# Side-chain swaps in a minibinder designed against NusB

Target, the bacterial transcription antitermination protein NusB: MARGRHGARRLVLQALYQHQLAGHSPAELIAQFSVSKEFRGIDAAYFNLLVEEIIPAGAALDELIAAAADRPVNQLDPVERAVLWIGLTELRAHADVPERVVIDEAIELAKEFGAQDGFRYVNAVLDGMVRRLRPPAGG

Starting binder, 80 residues: DERRLFREFRRLIREAYAAGSSDTSEMAQLLFKLHAVRSRLQNADDDDRDEIREELEELLDEAERAKRRYERRRRRRRRR

Modelled complex:
Amino acid sequence: MARGRHGARRLVLQALYQHQLAGHSPAELIAQFSVSKEFRGIDAAYFNLLVEEIIPAGAALDELIAAAADRPVNQLDPVERAVLWIGLTELRAHADVPERVVIDEAIELAKEFGAQDGFRYVNAVLDGMVRRLRPPAGG
Amino acid sequence: DERRLFREFRRLIREAYAAGSSDTSEMAQLLFKLHAVRSRLQNADDDDRDEIREELEELLDEAERAKRRYERRRRRRRRR
């Protein structure tokens, strides 16, 4: 079963869209989504964790996107920007999620909610950032 | 035309958010769906385009109804 974390990512994407639109805080988004029917059966702790991590880090996440993007971040599709925010946060802060899973989940979100070819852009940005955010051990 | 509707709907959502209106989440969710379907339509090949366009038209109708409900509630809240 997929579960709980996949469903959490889907709802985080929608929450981040609202944040980009009107400036909702993590607390406001958690309160709004936690009472929705869609919230049943998802990994609630993971939803809360991602929303609380991503929103304060938005500027830093945008800098990472800008390092790999071919256009200004403020011209990105808000859905694809949110997908990238999730993927970059997982690569940077959630080592328990394998890099392949991070990228696959991001591609699925981009296919479901974004433009038909937008998943290619998402893949290219995330794949390009893997070595920076998950460098090989040692030296 | 659609771009003007999207801009107006975004403005109403921001207004509802600033006022603490319960309509905010419904309208924001509709705008999210509209955005996603609009993006899919822009890059659809011919085989998928009619189905996606029908979905977009249904969402635009739903968004217009939600907007009208919010505007009626807003006017009632401002009256004495």

The binder meets NusB with two helices. On the first, Arg10, Ile13 and Arg14 gather around target Leu21, while the binder's Tyr17 reaches target Glu28. On the second, Leu31, Phe32 and His35 surround target Tyr17, with Phe32 also touching target Phe113 and His35 hydrogen bonding to target Asp77.

All structures and binding effects here are computed, and none has been tested experimentally. Each mutant is built on and compared with the reference, the best design up to that point. Residues belong to the binder unless marked as the target's.

## 1. S39V/D45L

This mutant is predicted to bind much more weakly than the starting design. Ser39, on the second helix, only grazes target Gly114 and Ala115, whereas valine rests against target Phe113. Loop position 45 makes no lasting contact with either side chain. The added hydrophobic contact does not explain the loss, and both swaps are dropped.

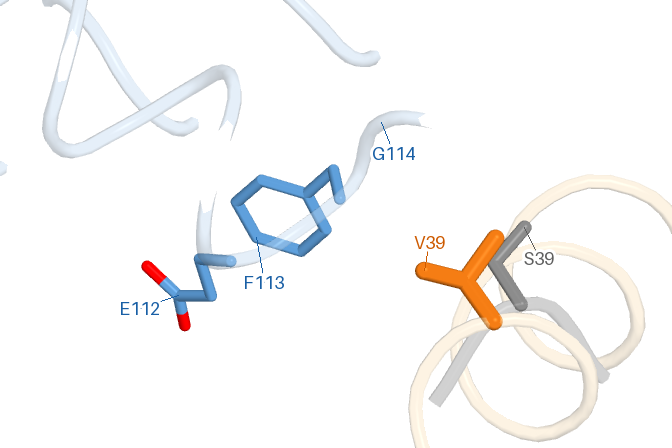
S39V near target Glu112, Phe113 and Gly114, with the old binder laid onto the new pose (old side chain gray, new orange, target residues blue). Each close-up shows one of several predicted models, with close polar atoms joined by dashes; the text follows the consensus of the predictions, so the two can differ.

## 2. I13Y/R14Y

The two tyrosines bring a large predicted loss. In the reference, Ile13 lies against target Leu21, and Arg14 hydrogen bonds to that residue's backbone while touching target Ala22. The mutant cannot be placed reliably. Two rings may crowd this patch, and tyrosine is a poor substitute for arginine's flexible hydrogen-bond donor.

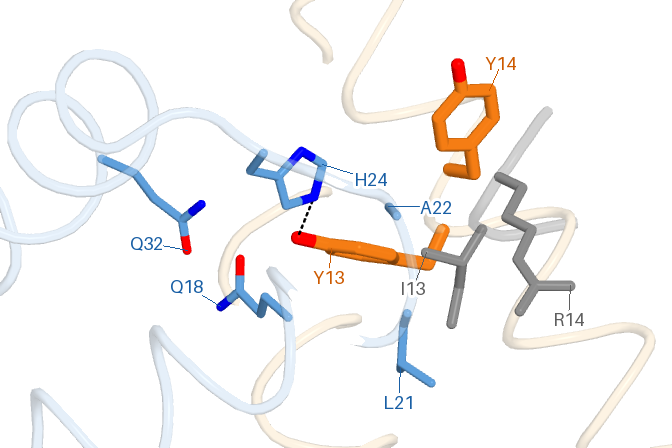
I13Y/R14Y with target Gln18, Leu21, Ala22, His24 and Gln32.

## 3. S22P/L31Y

This pair is predicted to bind more tightly and becomes the reference. Tyr31 keeps leucine's contacts with target Tyr17 and Leu21, offering them a broader, aromatic face. His35 gains a hydrogen bond to target Tyr17 while leaving target Val79, and Asn43 gains one to the backbone of target Gln116. Pro22 makes no lasting contact but may stiffen the loop between the helices, so either swap could contribute.

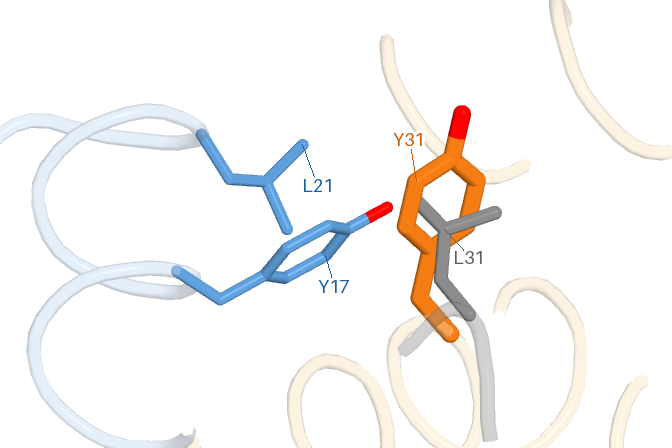
L31Y beside target Tyr17 and Leu21.

## 4. Y17W/N43K

Predicted binding is far weaker, and neither swap is kept. The binder's Tyr17 lies along target Ala22, Gly23, His24 and Glu28, hydrogen bonding to the glycine backbone and the glutamate. Tryptophan is bulkier and lacks the hydroxyl, while N43K replaces the amide that bonds to target Gln116. With no dependable pose for the mutant, the cause stays open.

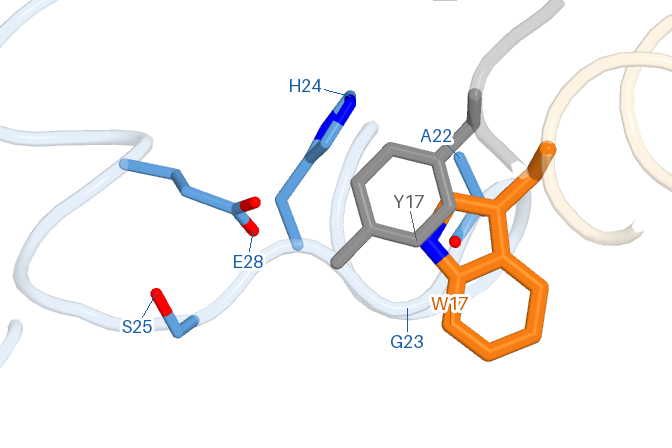
Y17W with target Ala22, Gly23, His24, Ser25 and Glu28.

## 5. I13M/Q42V

A large predicted loss follows these swaps. The binder docks differently, with Met13 against target Tyr17, whereas Ile13 touches target Leu21. Val42 gives up glutamine's faint contact with target Gln116. The longer methionine may fit the original site poorly, although its effect cannot be separated from the valine's.

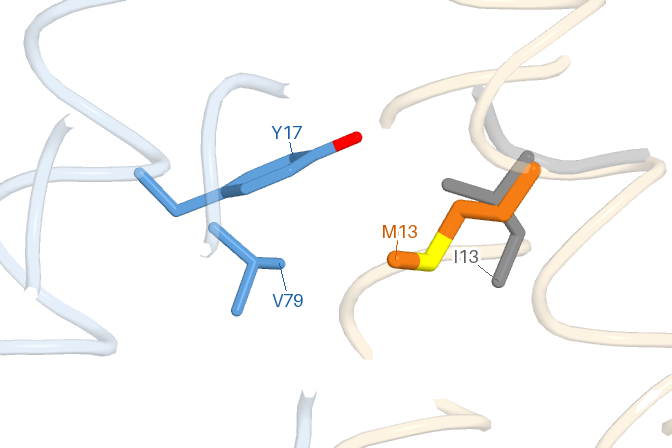
I13M near target Tyr17 and Val79, with the old binder laid onto the new pose.

## 6. Y17S/R40Q

The mutant is expected to bind much more weakly. Ser17 touches target Ala22 and bonds to its backbone, but appears too short to reach target His24 and Glu28. Gln40 loses arginine's marginal contact with target Glu112. Hydrogen bonds also disappear from Arg14, Gln29 and His35, to target Leu21, Gln32 and Tyr17 respectively, suggesting a loosening across both helices.

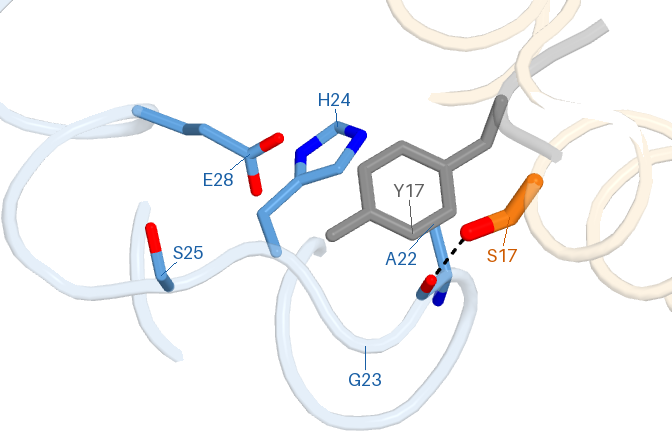
Y17S with target Ala22, Gly23, His24, Ser25 and Glu28.

## 7. F32I/H35F

Together these swaps give a large predicted loss, with no convincing bound arrangement. In the reference, Phe32 sits among target Gln14, Tyr17 and Phe113, and His35 hydrogen bonds to target Tyr17 and Asp77. Isoleucine lacks the flat ring and phenylalanine cannot form those bonds, so either change could undermine the center of the interface.

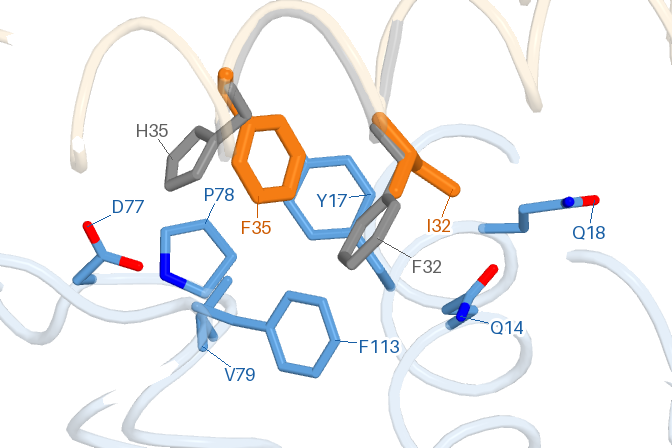
F32I/H35F laid onto the earlier design's pose, with target Gln14, Tyr17, Gln18, Asp77, Pro78, Val79 and Phe113.

## 8. Y17K/Q29T

The result is a predicted gain, and both swaps enter the reference. Lys17 still lies along target Ala22 and His24. It gives up tyrosine's bond to the target Gly23 backbone, but now forms a salt bridge with target Glu28, a natural partner for a long, positively charged side chain. Thr29 retains the hydrogen bond to target Gln32 and adds one to target Gln18. This mutant alone cannot apportion the gain.

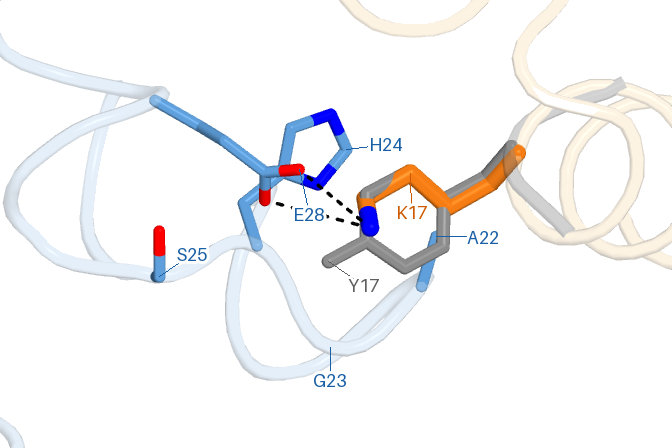
Y17K with target Ala22, Gly23, His24, Ser25 and Glu28.

## 9. G20R/S21N

These loop swaps are predicted to weaken binding. Neither original residue holds a steady contact, whereas Arg20 brushes target Gln20 and Leu21, and Asn21 forms a backbone-to-backbone hydrogen bond with that leucine. The binder shifts, bringing Ala16 to target Leu21 and Lys17 to target Leu76 and Pro78. Arg10, Ile13 and Arg14 lose their hold on target Leu21, which the new contacts apparently do not repay.

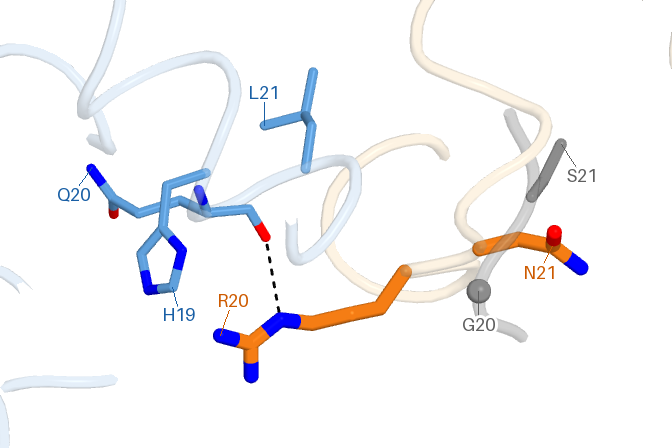
G20R/S21N near target His19, Gln20 and Leu21, with the old binder laid onto the new pose.

## 10. I13V/N43K

The mutant is predicted to bind more tightly and takes over as the reference. Val13 preserves the contact with target Leu21 using a smaller branched side chain. Lys43 still touches target Gln116, but trades asparagine's bond there for hydrogen bonds to the backbones of target Lys111 and Gly114. Carbonyls at a helix end suit lysine's positive tip, though neither swap is tested alone. Since N43K is tolerated here, Trp17 becomes the likelier cause of the loss in mutant 4.

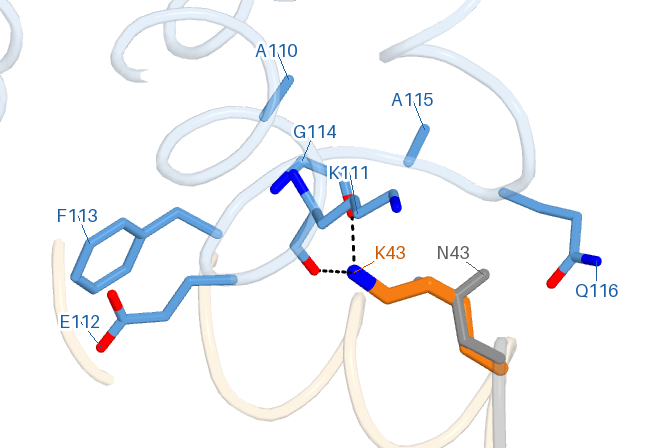
N43K beside the target stretch from Ala110 to Gln116.

## 11. S21N/S25G

This combination produces a predicted loss. Position 21 makes no stable contact before or after the swap. Ser25, early in the second helix, rests against target Gln32, while glycine only skims target Gln18 and Gln32. Removing the side chain thins that contact and may also make the helix less stable.

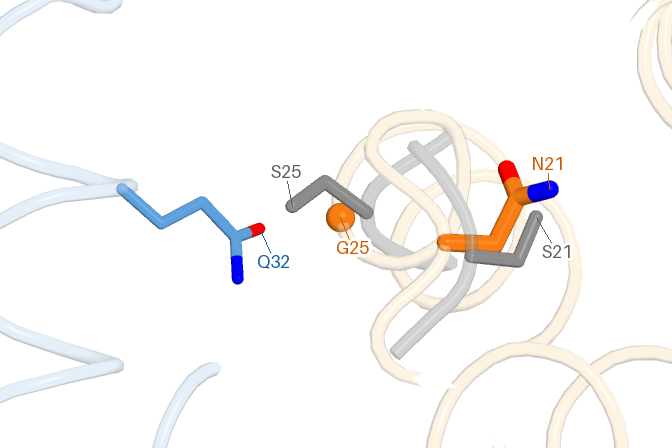
S21N/S25G, shown with target Gln32.

## 12. G20R/A28V

Binding is predicted to be much weaker, and the mutant's placement is uncertain. Ala28 sits directly against target Gln18, where a branched valine may not fit. Gly20 has no steady target contact, but replacing it could restrict the turn between the helices.

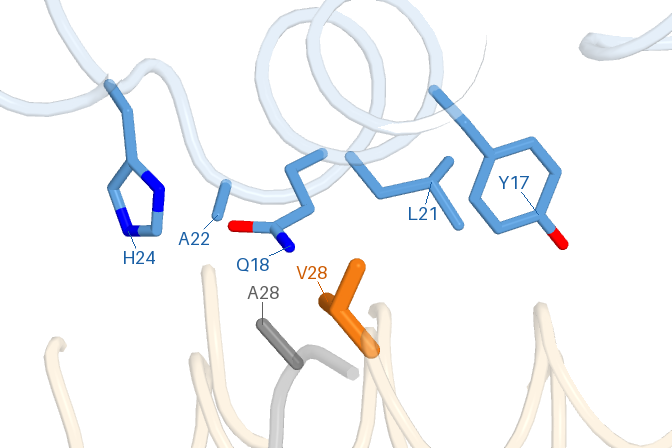
A28V with target Tyr17, Gln18, Leu21, Ala22 and His24.

## 13. S25G/Q42R

A large predicted loss accompanies this pair. Gly25 again reduces the contact with target Gln32 to a light touch, and Arg42 remains as marginal to target Gln116 as glutamine is. The drop exceeds that of mutant 11, a difference the contacts do not explain.

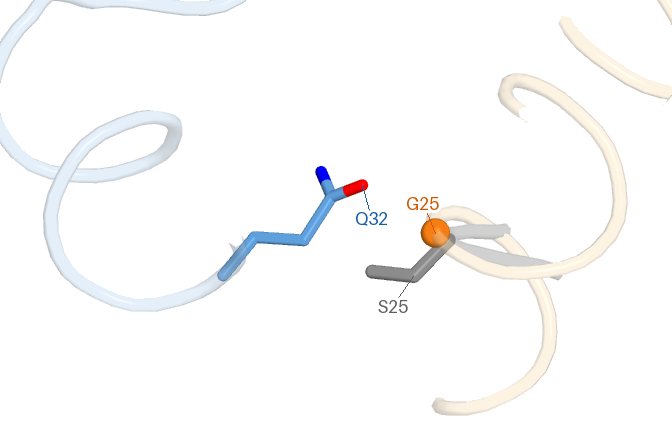
S25G beside target Gln32.

## 14. A28V/Q42R

This mutant is also expected to bind far more weakly. Ala28 contacts target Gln18 and Gln42 lies at the fringe near target Gln116, but no trustworthy pose emerges once they are replaced. The shared result with mutant 12 suggests crowding by Val28, although both of its partner swaps appear in other losses too.

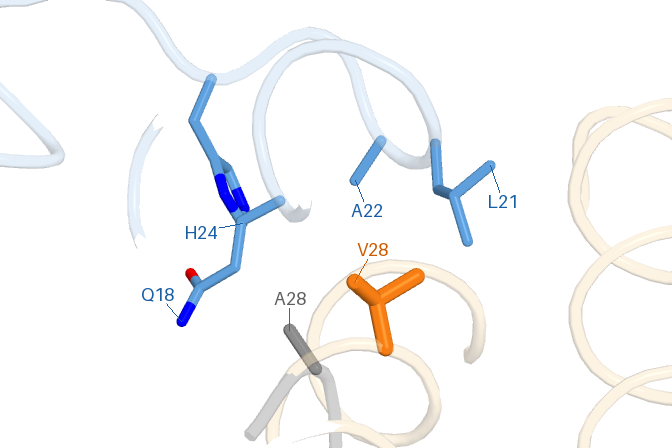
A28V with target Gln18, Leu21, Ala22 and His24.

## 15. S25G/A36G

The two glycines cause a large predicted loss. Gly25 again weakens the contact with target Gln32, while position 36 only grazes target Phe113 with either residue. Such modest contact changes suggest another cost: glycine's flexibility may destabilize the helix that carries much of the interface.

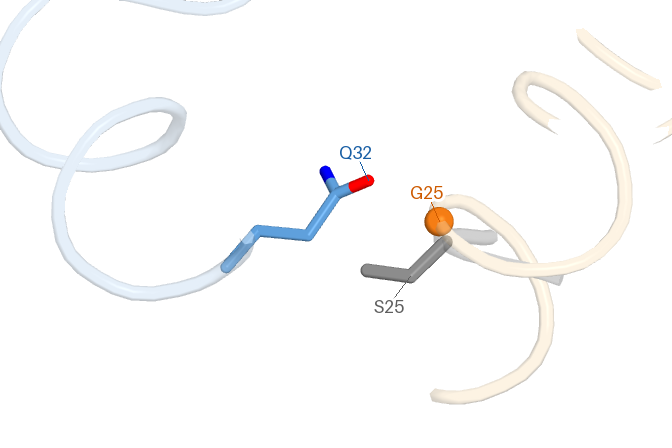
S25G next to target Gln32.

## 16. R10K/A28K

Much weaker binding is predicted, and the complex is not modeled with confidence. Arg10 lies against target Leu21 in the reference, and lysine preserves its charge and much of its length. A28K is more drastic, putting a long, charged chain where a methyl group meets target Gln18. It is the likelier cause, consistent with the Val28 mutants.

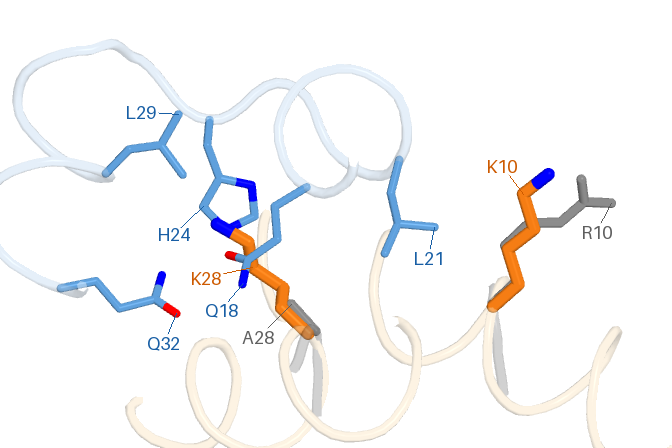
R10K/A28K laid onto the earlier design's pose, with target Gln18, Leu21, His24, Leu29 and Gln32.

## 17. T24Q/T29Q

Predicted binding is essentially unchanged, so the reference stays. Gln24 forms a hydrogen bond to target His24, which threonine only brushes. Gln29 touches and bonds to target Gln32 but loses the bond to target Gln18. These changes may offset each other, or both may matter little.

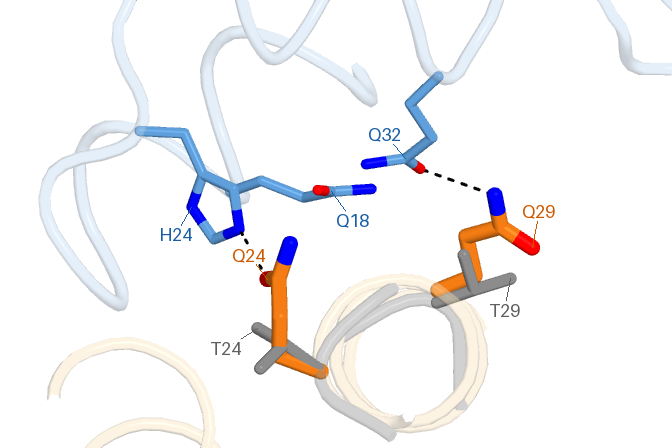
T24Q/T29Q with target Gln18, His24 and Gln32.

## 18. K17T/Q42Y

The outcome is a large predicted loss. Thr17 touches target Ala22 but loses target His24 and the salt bridge to target Glu28, while Tyr42 stays peripheral to target Gln116. Arg14 detaches from target Leu21 and Ala22, and His35 loses its bond to target Tyr17. New contacts from Phe32 to target Leu13 and Ala36 to target Phe113 apparently fail to compensate. As with serine, a short residue at 17 seems inadequate.

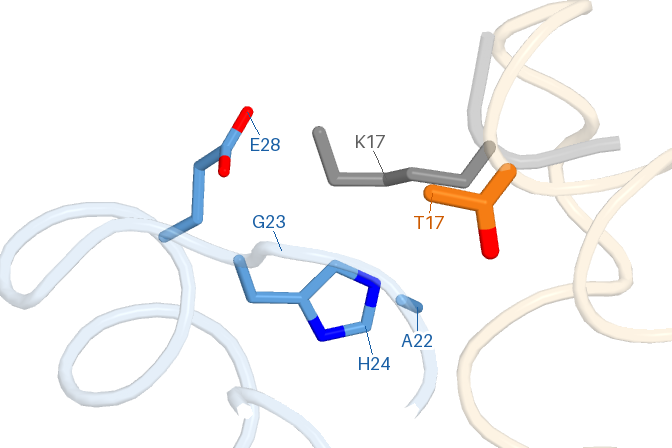
K17T with target Ala22, Gly23, His24 and Glu28.

## 19. T29Q/R80Q

There is no appreciable change in predicted binding, and the reference is retained. Gln29 keeps the hydrogen bond to target Gln32 and drops the one to target Gln18, while terminal position 80 has no lasting contact in either form. The bond to target Gln18 thus seems dispensable, pointing to Lys17 as the main source of the gain in mutant 8.

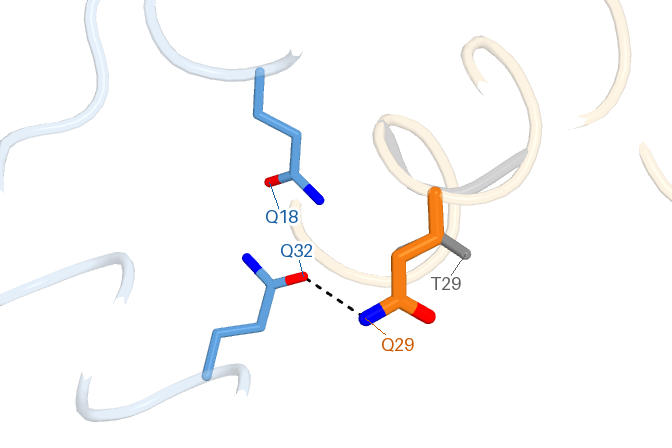
T29Q with target Gln18 and Gln32.

## The best design and what NusB asks of a binder

Mutant 10 is the best overall. It carries I13V/Y17K/S22P/Q29T/L31Y/N43K and is predicted to bind much more tightly than the starting design, with a confidently modeled interface.

Final binder: DERRLFREFRRLVREAKAAGSPDTSEMATLYFKLHAVRSRLQKADDDDRDEIREELEELLDEAERAKRRYERRRRRRRRR

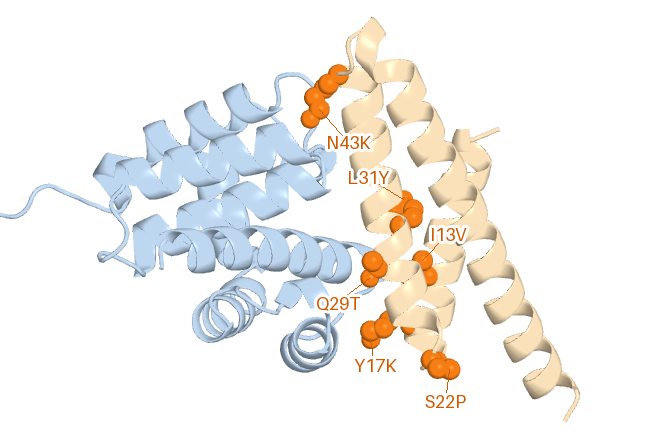
The final complex, with the target pale blue, the binder pale orange and side chains that differ from the start as orange spheres.

The predictions favor an aromatic center, with Tyr31, Phe32 and His35 around target Tyr17 and the histidine able to bond to target Asp77. On the first helix, they favor a compact branched residue at 13, flanked by Arg10 and Arg14, holding target Leu21. Lysines suit both edges: at 17 to reach target Glu28, and at 43 to meet the backbone of target Lys111 and Gly114. Position 28 appears to need alanine's small size against target Gln18. Serine at 25 and either threonine or glutamine at 29 suit target Gln32.

The predictions disfavor short side chains or tryptophan at 17, methionine or tyrosine at 13, larger residues at 28, and glycine in the second helix. Replacing Gly20, Ser21 or Gln42 also accompanies predicted losses, despite their minimal contact with NusB. Because every swap is tested in a pair, these single-position preferences remain inferences.